Engineer: The target is alkylhydroperoxidase: MSTRVNHFKVTPALVKSLSELSMATGNTSIAPTLKHLIDIRVSQLNGCTFCLDMHTKEAKIDGERELRIYHLSAWRESPLFSAREKAALAFAEALTRINEHGVSDALYRSLAEHFSETEIAELNFVIAVINTWNRLQITSRAVPGSMDAAYGLNKANLE

The starting nanobody, numbered sequentially like the target, is: QVQLVESGGGLVQPGGSLRLSCAASGFTPNTPRETWVRQAPGKGPEWIATIYRKGVIAYDDSTKGRFTISRDNAKNTLYLQMTSLKPEDTALYYCAKITSLEGLGLELLLGYRGPGTQVTVSS

Structure prediction before any mutation:
């Protein structure tokens, strides 16, 4: 199969910088469970199958309930997510579809009820980083699961 | 910032055993994934084993059954117990702490590692 640009080969310094930022977002006060939900939901919205595949496996290995993953596309109506998780997911959707409604005052107040100023900033970076990776992986037509061995994701037992 | 120091390498005969240690210092707000990687002379880096946040362990097939990854949370130390060592295991061994998988290839893992500890298996 003909492949598109391989950012890892042609722009390794840019990939390195983005990877360092990704590592930094994983080293914040934002719990890994919440980051997984955001990574999955944003990847669903953008249609990035590589990232969706990877973050679903990652979440399962870290103990996420499969039913919560299945409900994520309908999270607003699901009783499986807390009000804090729903505020973060609403923020992730607003930032992903930023040209539709921006970040309303009502949304920001809801965030402030559940998150500190520092946590809101950290969430913003988490959401920005996954959106950036979605764009790169979609452009390159990255094959879902192609990095599983390198990342140890085979332990998710998802085929 | 987290600092990592590997130790326990050395010269050993084929069939021998070694236990590598990776001492970590510094603060992280979340428990990272912890990984052993090796790099033989003239080769690219090779993944060995990972412990995930919830204790799931994954091994590369080539060392499975001979190498055991473990950690001591009280000492903030990661271990790699190696047995039945072969000349092909000769390499520089590194530990790494990983907080995100995105964009992380084996070559980039070398940017998040300690200085490494040399293992040489020779008769």
């Amino acid at each position: 199969m003909s492949t598109r640009v391989n950012h890892f080969k042609v722009t390794p310094a840019l990939v390195k910088s983005l990877s360092e930022l990704s590592m930094a977002t994983g080293n914040t006060s934002i719990a890994p469970t919440l980051k997984h939900l955001i990574d999955i939901r944003v990847s669903q919205l953008n249609g990035c199958t590589f990232c969706l595949d990877m973050h679903t496996k990652e979440a399962k290995i870290d103990g996420e309930r499969e039913l919560r993953i299945y409900h994520l596309s309908a999270w607003r109506e699901s009783p499986l997510f807390s009000a804090r998780e729903k505020a973060a997911l609403a923020f992730a959707e607003a930032l992903t579809r930023i040209n539709e409604h921006g970040v309303s005052d009502a949304l920001y107040r809801s965030l402030a009820e559940h998150f500190s100023e520092t946590e809101i900033a950290e969430l913003n970076f988490v959401i920005a980083v996954i959106n950036t990776w979605n764009r790169l992986q979609i452009t390159s037509r990255a094959v879902p699961g192609s990095m599983d061995a390198a990342y140890g994701l085979n332990k998710a037992n998802l085929e | 910032q987290v600092q990592l120091v590997e130790s326990g390498g050395g010269l050993v005969q084929p069939g021998g055993s070694l236990r590598l240690s990776c001492a970590a210092s510094g603060f992280t707000p979340n428990t990272p994934r912890e990984t052993w990687v090796r790099q033989a002379p003239g080769k690219g880096p090779e993944w060995i084993a990972t412990i995930y946040r919830k204790g799931v362990i994954a091994y590369d097939d080539s060392t499975k059954g001979r190498f055991t990854i473990s950690r001591d949370n009280a000492k903030n130390t990661l271990y790699l117990q190696m047995t039945s060592l072969k000349p092909e295991d000769t390499a520089l061994y590194y530990c790494a702490k990983i907080t995100s998988l995105e964009g992380l290839g084996l070559e980039l893992l070398l940017g998040y590692r300690g200085p490494g500890t040399q293992v040489t298996v020779s008769s």

Analyst: All structures and outcomes here are computed predictions, untested by experiment.

Engineer: Round one changes the binder's Leu108 to His, in CDR3. The leucine rests against target Lys16. Is that positive, negative or null for affinity?

Analyst: Null, the predictions suggest, so the baseline stays. His108 only grazes target Pro12, Val15 and Lys16, which implies that close packing here adds little.

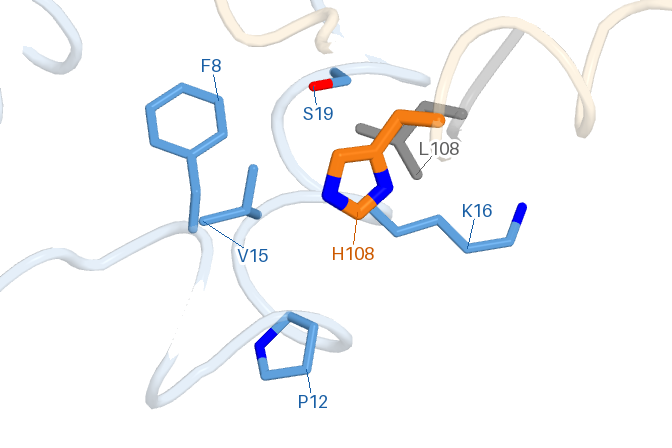
Leu108 to His near target Pro12, Val15 and Lys16, with the old side chain gray, the new one orange and target residues blue. In every panel, a dashed line is a polar contact in that particular model; the description keeps to bonds found in a majority of the models.

Engineer: Leu101 in CDR3 nestles against target Glu58, Tyr151 and Leu153, and its backbone hydrogen-bonds to Tyr151. Is binding lower or higher after Leu101 to Gln?

Analyst: Predicted binding is far lower. No reliable pose emerges, so there are no new contacts to read. A polar amide probably suits this largely hydrophobic patch poorly.

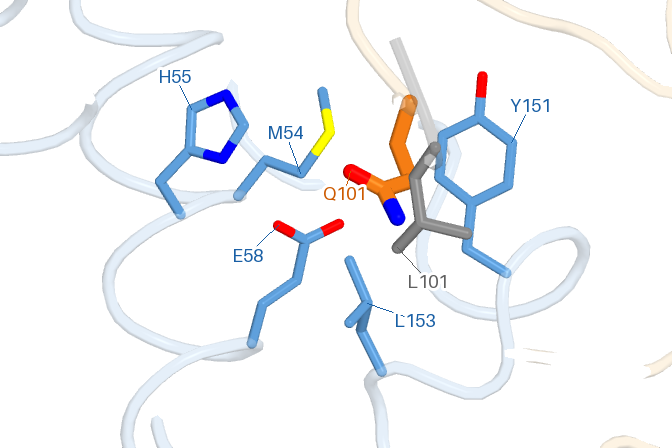
Leu101 to Gln beside target Glu58, Tyr151 and Leu153.

Engineer: Next come Ser100 to Gly and Tyr112 to Arg, both in CDR3. The serine touches target Ser22 and Met23; the tyrosine lies against target Glu20 and Met23 and hydrogen-bonds to the Glu20 backbone. Is this variant worse at binding than the baseline?

Analyst: Yes, it is predicted to be much worse, and it cannot be placed with confidence. Glycine may loosen the loop, or arginine may substitute poorly for the ring, but their effects can't be separated.

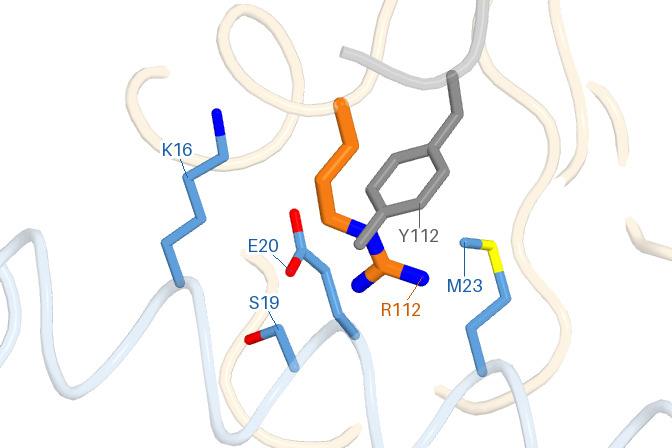
Tyr112 to Arg near target Glu20 and Met23.

Engineer: Val56 in CDR2 sits against target Ile61 and Lys155. What does Val56 to His do to the strength of the complex?

Analyst: It weakens the modelled complex. His56 only brushes Ile61 and loses Lys155, although the backbone of binder Gly103 gains a hydrogen bond to target Ser19. A larger, polar ring seems to fit less well than compact valine.

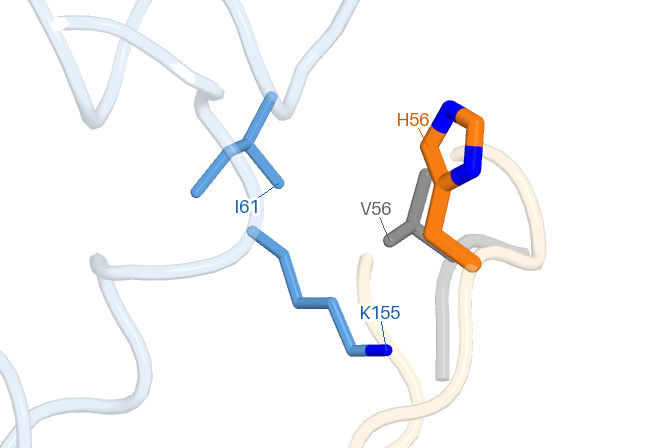
Val56 to His beside target Ile61 and Lys155.

Engineer: Glu102 in CDR3 contacts target Met54, His55 and Trp133 and hydrogen-bonds to His55, but lies near the like charge of target Asp39. With Glu102 to Val, would the complex be more or less stable?

Analyst: Less stable, by prediction. Valine still touches His55 and Trp133, and binder Ile98 picks up target Met23, but the His55 hydrogen bond goes, as does the one from binder Leu101 to target Tyr151. Those bonds apparently outweigh any relief from repulsion.

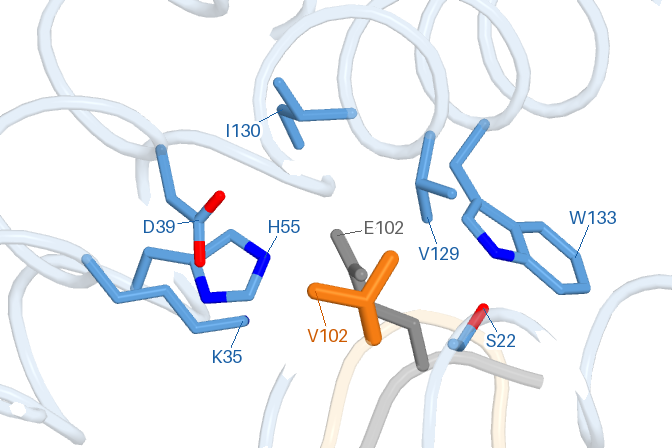
Glu102 to Val among target Asp39, His55 and Trp133.

Engineer: Could Glu102 to Gly, removing that same side chain from His55 and its neighbours, weaken the interaction?

Analyst: Yes, it is expected to weaken it greatly, and no dependable pose results. Glycine would give up even the packing that valine keeps, which may explain the larger loss.

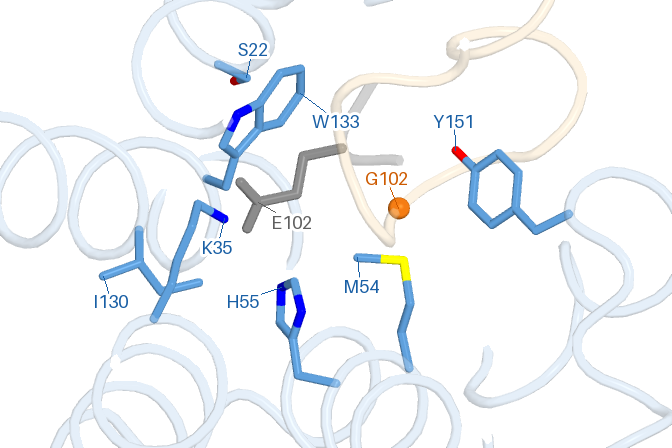
Glu102 to Gly, laid onto the baseline's pose, near target Met54, His55 and Trp133.

Engineer: How would you rate Tyr112 to His alone, replacing the ring that lies on target Glu20 and Met23: positive, negative or null?

Analyst: Most likely null for predicted affinity, so the baseline holds. Histidine keeps Met23 but loses Glu20, and binder Asn30 loses its hydrogen bond to the backbone of target Gly26. A ring against Met23 may be enough.

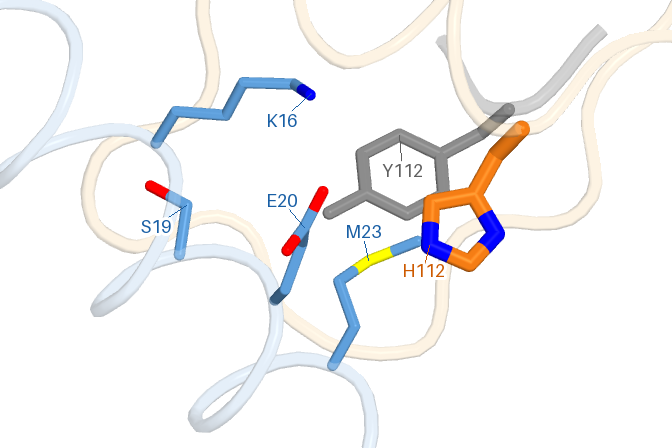
Tyr112 to His near target Glu20 and Met23.

Engineer: Leu104 in CDR3 hydrogen-bonds through its backbone to target Tyr151. Is binding lower or higher after Leu104 to Ala?

Analyst: Neither; it is computed to be essentially the same, and leucine stays. Alanine just skims target Ser19 and Tyr151. Binder Pro29 leaves target Asn27 and Thr28, and the Asn30 bond to target Gly26 goes again. These contacts appear dispensable.

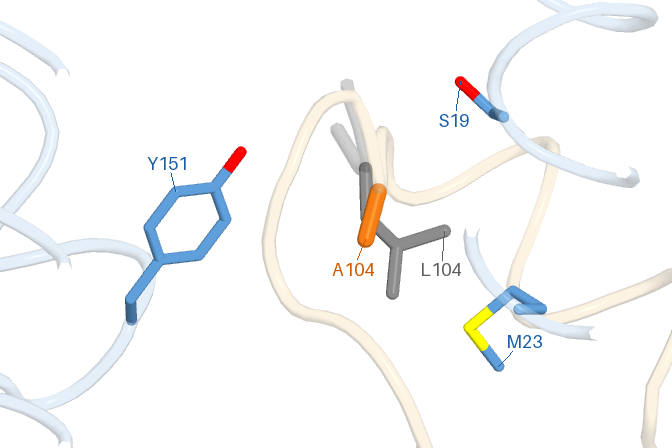
Leu104 to Ala near target Ser19 and Tyr151.

Engineer: The next round pairs Glu34 to Met in CDR1 with Gly111 to Asn in CDR3. Neither old residue touches the target consistently. Does this variant bind worse than the baseline?

Analyst: No, it is predicted to bind better, and it becomes the baseline. Met34 makes no lasting contact, and Asn111 only grazes target Lys16 and Glu20. Elsewhere, binder Lys97 hydrogen-bonds to target Asn27, while target Ser19 gains a backbone hydrogen bond from binder Gly103 and packing from Leu108. The same Pro29 and Asn30 contacts drop away as in the previous round. The benefit may come indirectly from how the loops settle, and neither change can be credited alone.

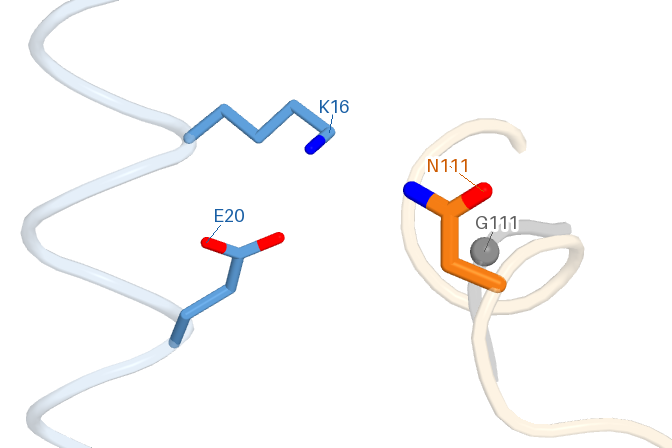
Gly111 to Asn near target Lys16 and Glu20.

Engineer: In CDR3, Gly103 now has that backbone bond to target Ser19, and Leu108 lies along target Lys16, Ser19 and Glu20. What do Gly103 to Leu and Leu108 to Asp together do to the complex?

Analyst: They weaken it sharply in the prediction. Leu103 reaches target Met23 but lacks the Ser19 bond, and Asp108 scarcely meets Lys16 and Ser19. The loop may need glycine's flexibility, or aspartate may be repelled by Glu20; either change could be responsible.

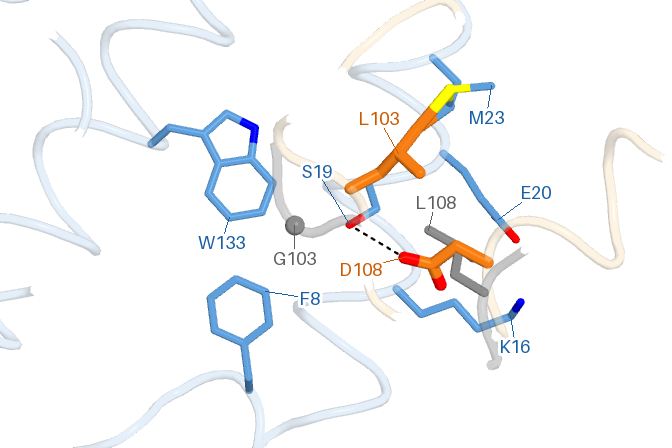
Gly103 to Leu and Leu108 to Asp near target Lys16, Ser19, Glu20 and Met23.

Engineer: Arg33 in CDR1 forms a salt bridge with target Glu58. If Arg33 to Leu goes in, is the complex more or less stable?

Analyst: More stable, as modelled, so this is the new baseline. Leu33 has no persistent target contact. Binder Thr99 gains target Asn27, while binder Glu102 loses target Met54 and sits near Asp39 again. These contacts don't explain the gain, though the salt bridge is evidently expendable.

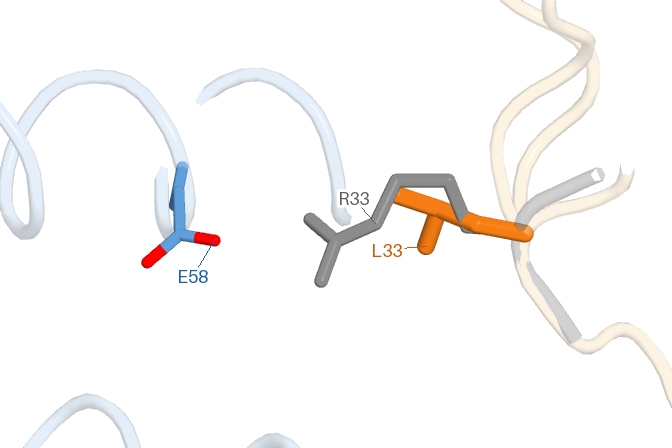
Arg33 to Leu near target Glu58.

Engineer: Could Glu102 to Gly weaken the interaction on this baseline? The glutamate now lies against target His55 and Trp133, bonding to His55 and, through its backbone, to target Ser19.

Analyst: Yes, a large loss is again predicted. Gly102 makes only a backbone hydrogen bond to Trp133. Binder Ser100 loses target Met23, Leu101 its bond to target Tyr151, and Leu108 its contact with target Ser19. New contacts from framework Trp47 to target Ala149, Ala150 and Gly152 don't compensate. The glutamate probably anchors much of CDR3.

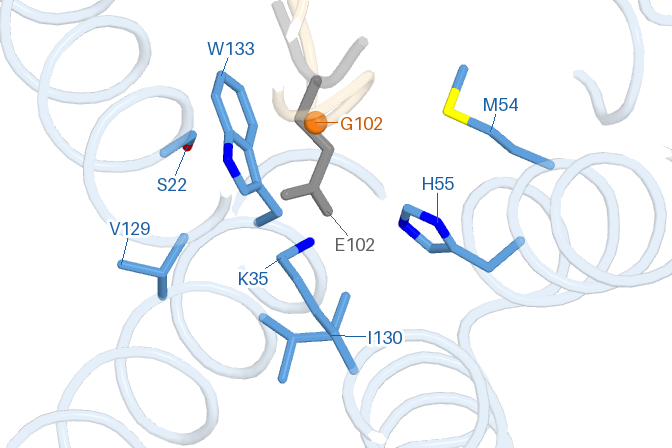
Glu102 to Gly among target Ser22, His55 and Trp133.

Engineer: Binder Leu101 currently touches target Glu58 and Tyr151, with its backbone bonded to Tyr151. Is Leu101 to Tyr positive, negative or null?

Analyst: Strongly negative for expected affinity. Tyrosine still touches Tyr151, but its backbone bond switches to Glu58. Despite some new contacts, including a hydrogen bond from binder Ser100 to Glu58, Ser100 loses target Ser22 and binder Thr99 loses its links to target Met23 and Asn27. Taken with glutamine, this suggests that the site prefers both leucine's size and its nonpolar character.

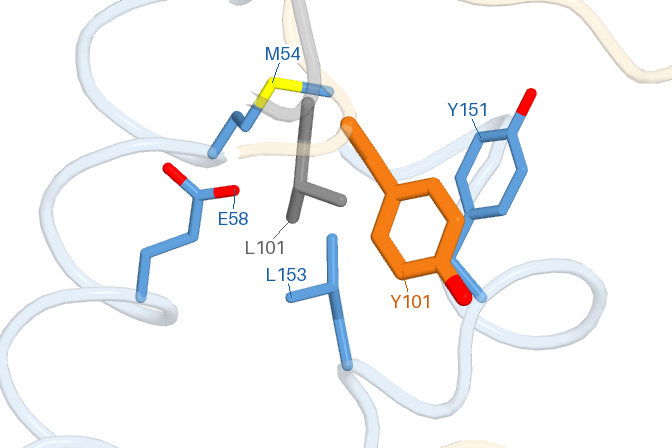
Leu101 to Tyr beside target Glu58, Tyr151 and Leu153.

Engineer: Gly105 in CDR3 has no regular contact with the target. Is binding lower or higher after Gly105 to Thr?

Analyst: Higher, by prediction, and the change joins the baseline. Thr105 only brushes target Phe8, but binder Glu102 gains a hydrogen bond to target Ser22, and binder Leu104 settles against target Tyr151. Threonine may stiffen the loop in a useful shape.

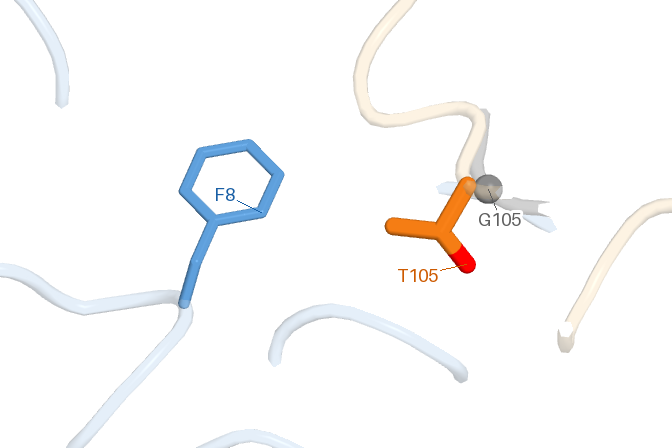
Gly105 to Thr near target Phe8.

Engineer: Binder Val56 still rests on target Ile61 and Lys155. Is the Val56 to Gln variant worse at binding than the baseline?

Analyst: Yes, it is computed to be worse. Glutamine keeps Ile61 but loses Lys155. As with histidine, a larger polar side chain seems unable to match valine's fit.

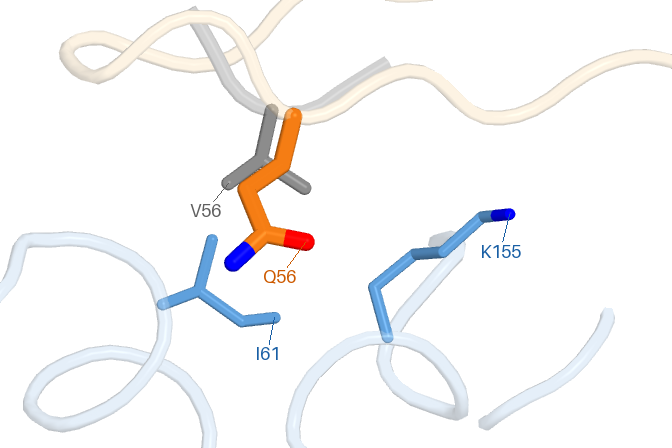
Val56 to Gln beside target Ile61 and Lys155.

Engineer: Arg53 in CDR2 lies against target Pro32 and Asp62, forming a salt bridge with the latter. What does Arg53 to Ile do to the strength of the complex?

Analyst: It is predicted to weaken it. Isoleucine touches both residues but cannot form the bridge, and binder Ala58 loses target Gly152. Unlike at position 33, the charge here appears to matter.

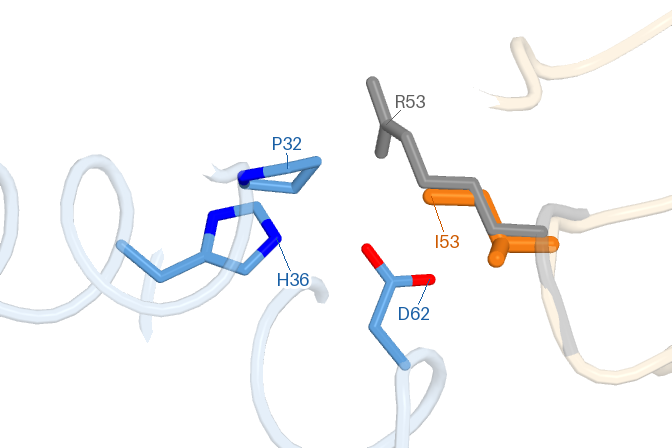
Arg53 to Ile near target Pro32 and Asp62.

Engineer: Lys97 in CDR3 now only skims target Met23 and Asn27. Would Lys97 to Val make the complex more or less stable?

Analyst: About equally stable in the prediction, so lysine stays. Valine just grazes Met23, and there is probably little interaction here to lose.

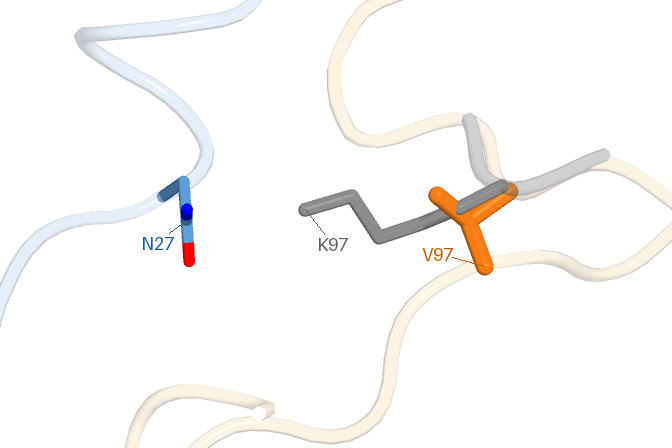
Lys97 to Val near target Asn27.

Engineer: The binder's Thr28, in CDR1, touches and hydrogen-bonds to target Asn27. Could Thr28 to Ile weaken the interaction?

Analyst: Unlikely; it is expected to stay similar, and the baseline is unchanged. Ile28 makes no lasting contact and binder Ala58 loses target Gly152, but binder Pro29 returns to the target's Asn27 and Thr28, perhaps offsetting the loss.

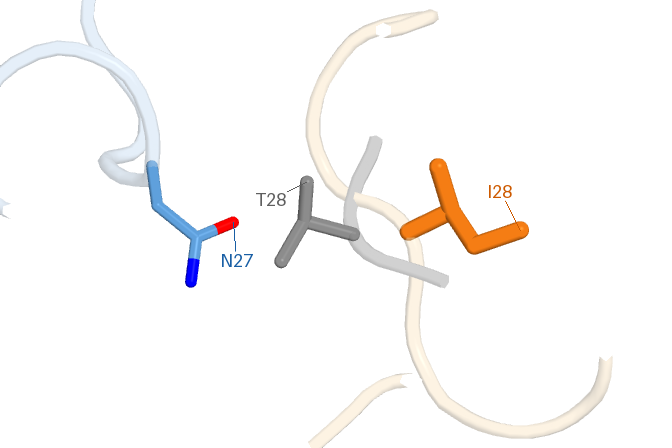
Binder Thr28 to Ile near target Asn27.

Engineer: Which design is best overall?

Analyst: The one carrying Arg33 to Leu, Glu34 to Met, Gly105 to Thr and Gly111 to Asn. It has a confidently modelled interface and is predicted to bind far better than the start: QVQLVESGGGLVQPGGSLRLSCAASGFTPNTPLMTWVRQAPGKGPEWIATIYRKGVIAYDDSTKGRFTISRDNAKNTLYLQMTSLKPEDTALYYCAKITSLEGLTLELLLNYRGPGTQVTVSS

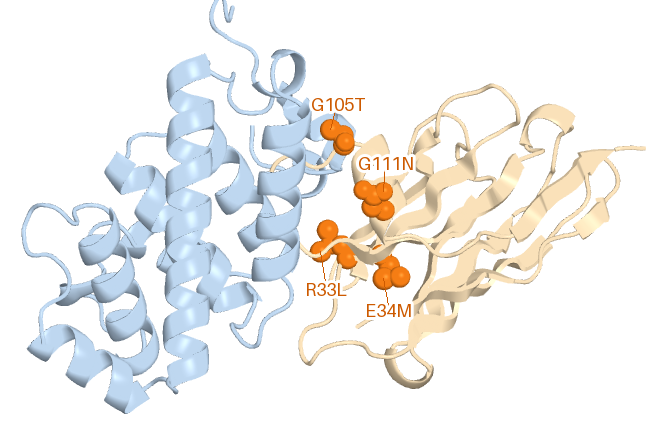
The whole final complex, with the target pale blue, the binder pale orange and side chains that differ from the start as orange spheres.

Engineer: What does this target want from a binder?

Analyst: The predictions favor an interface centred on CDR3. Position 101 suits leucine, fitted against target Glu58, Tyr151 and Leu153. Position 102 suits glutamate, which hydrogen-bonds to target Ser22 and His55 and rests on Met54 and Trp133, despite nearby Asp39. In CDR2, they favor a positive arginine at 53 for target Asp62 and a compact, hydrophobic valine at 56 for target Ile61 and Lys155.

Around that core, they favor binder Leu33, Thr105 and the pair of Met34 and Asn111, which hardly touch the target and may act through loop shape. Binder positions 28, 97, 104, 108 and 112 each tolerate the one change tried there alone.

They argue against polar or bulky replacements at 101 and 56, trimming Glu102, and removing the charge at 53. They also disfavor Gly100 with Arg112, and Leu103 with Asp108, though that evidence applies only to the pairs.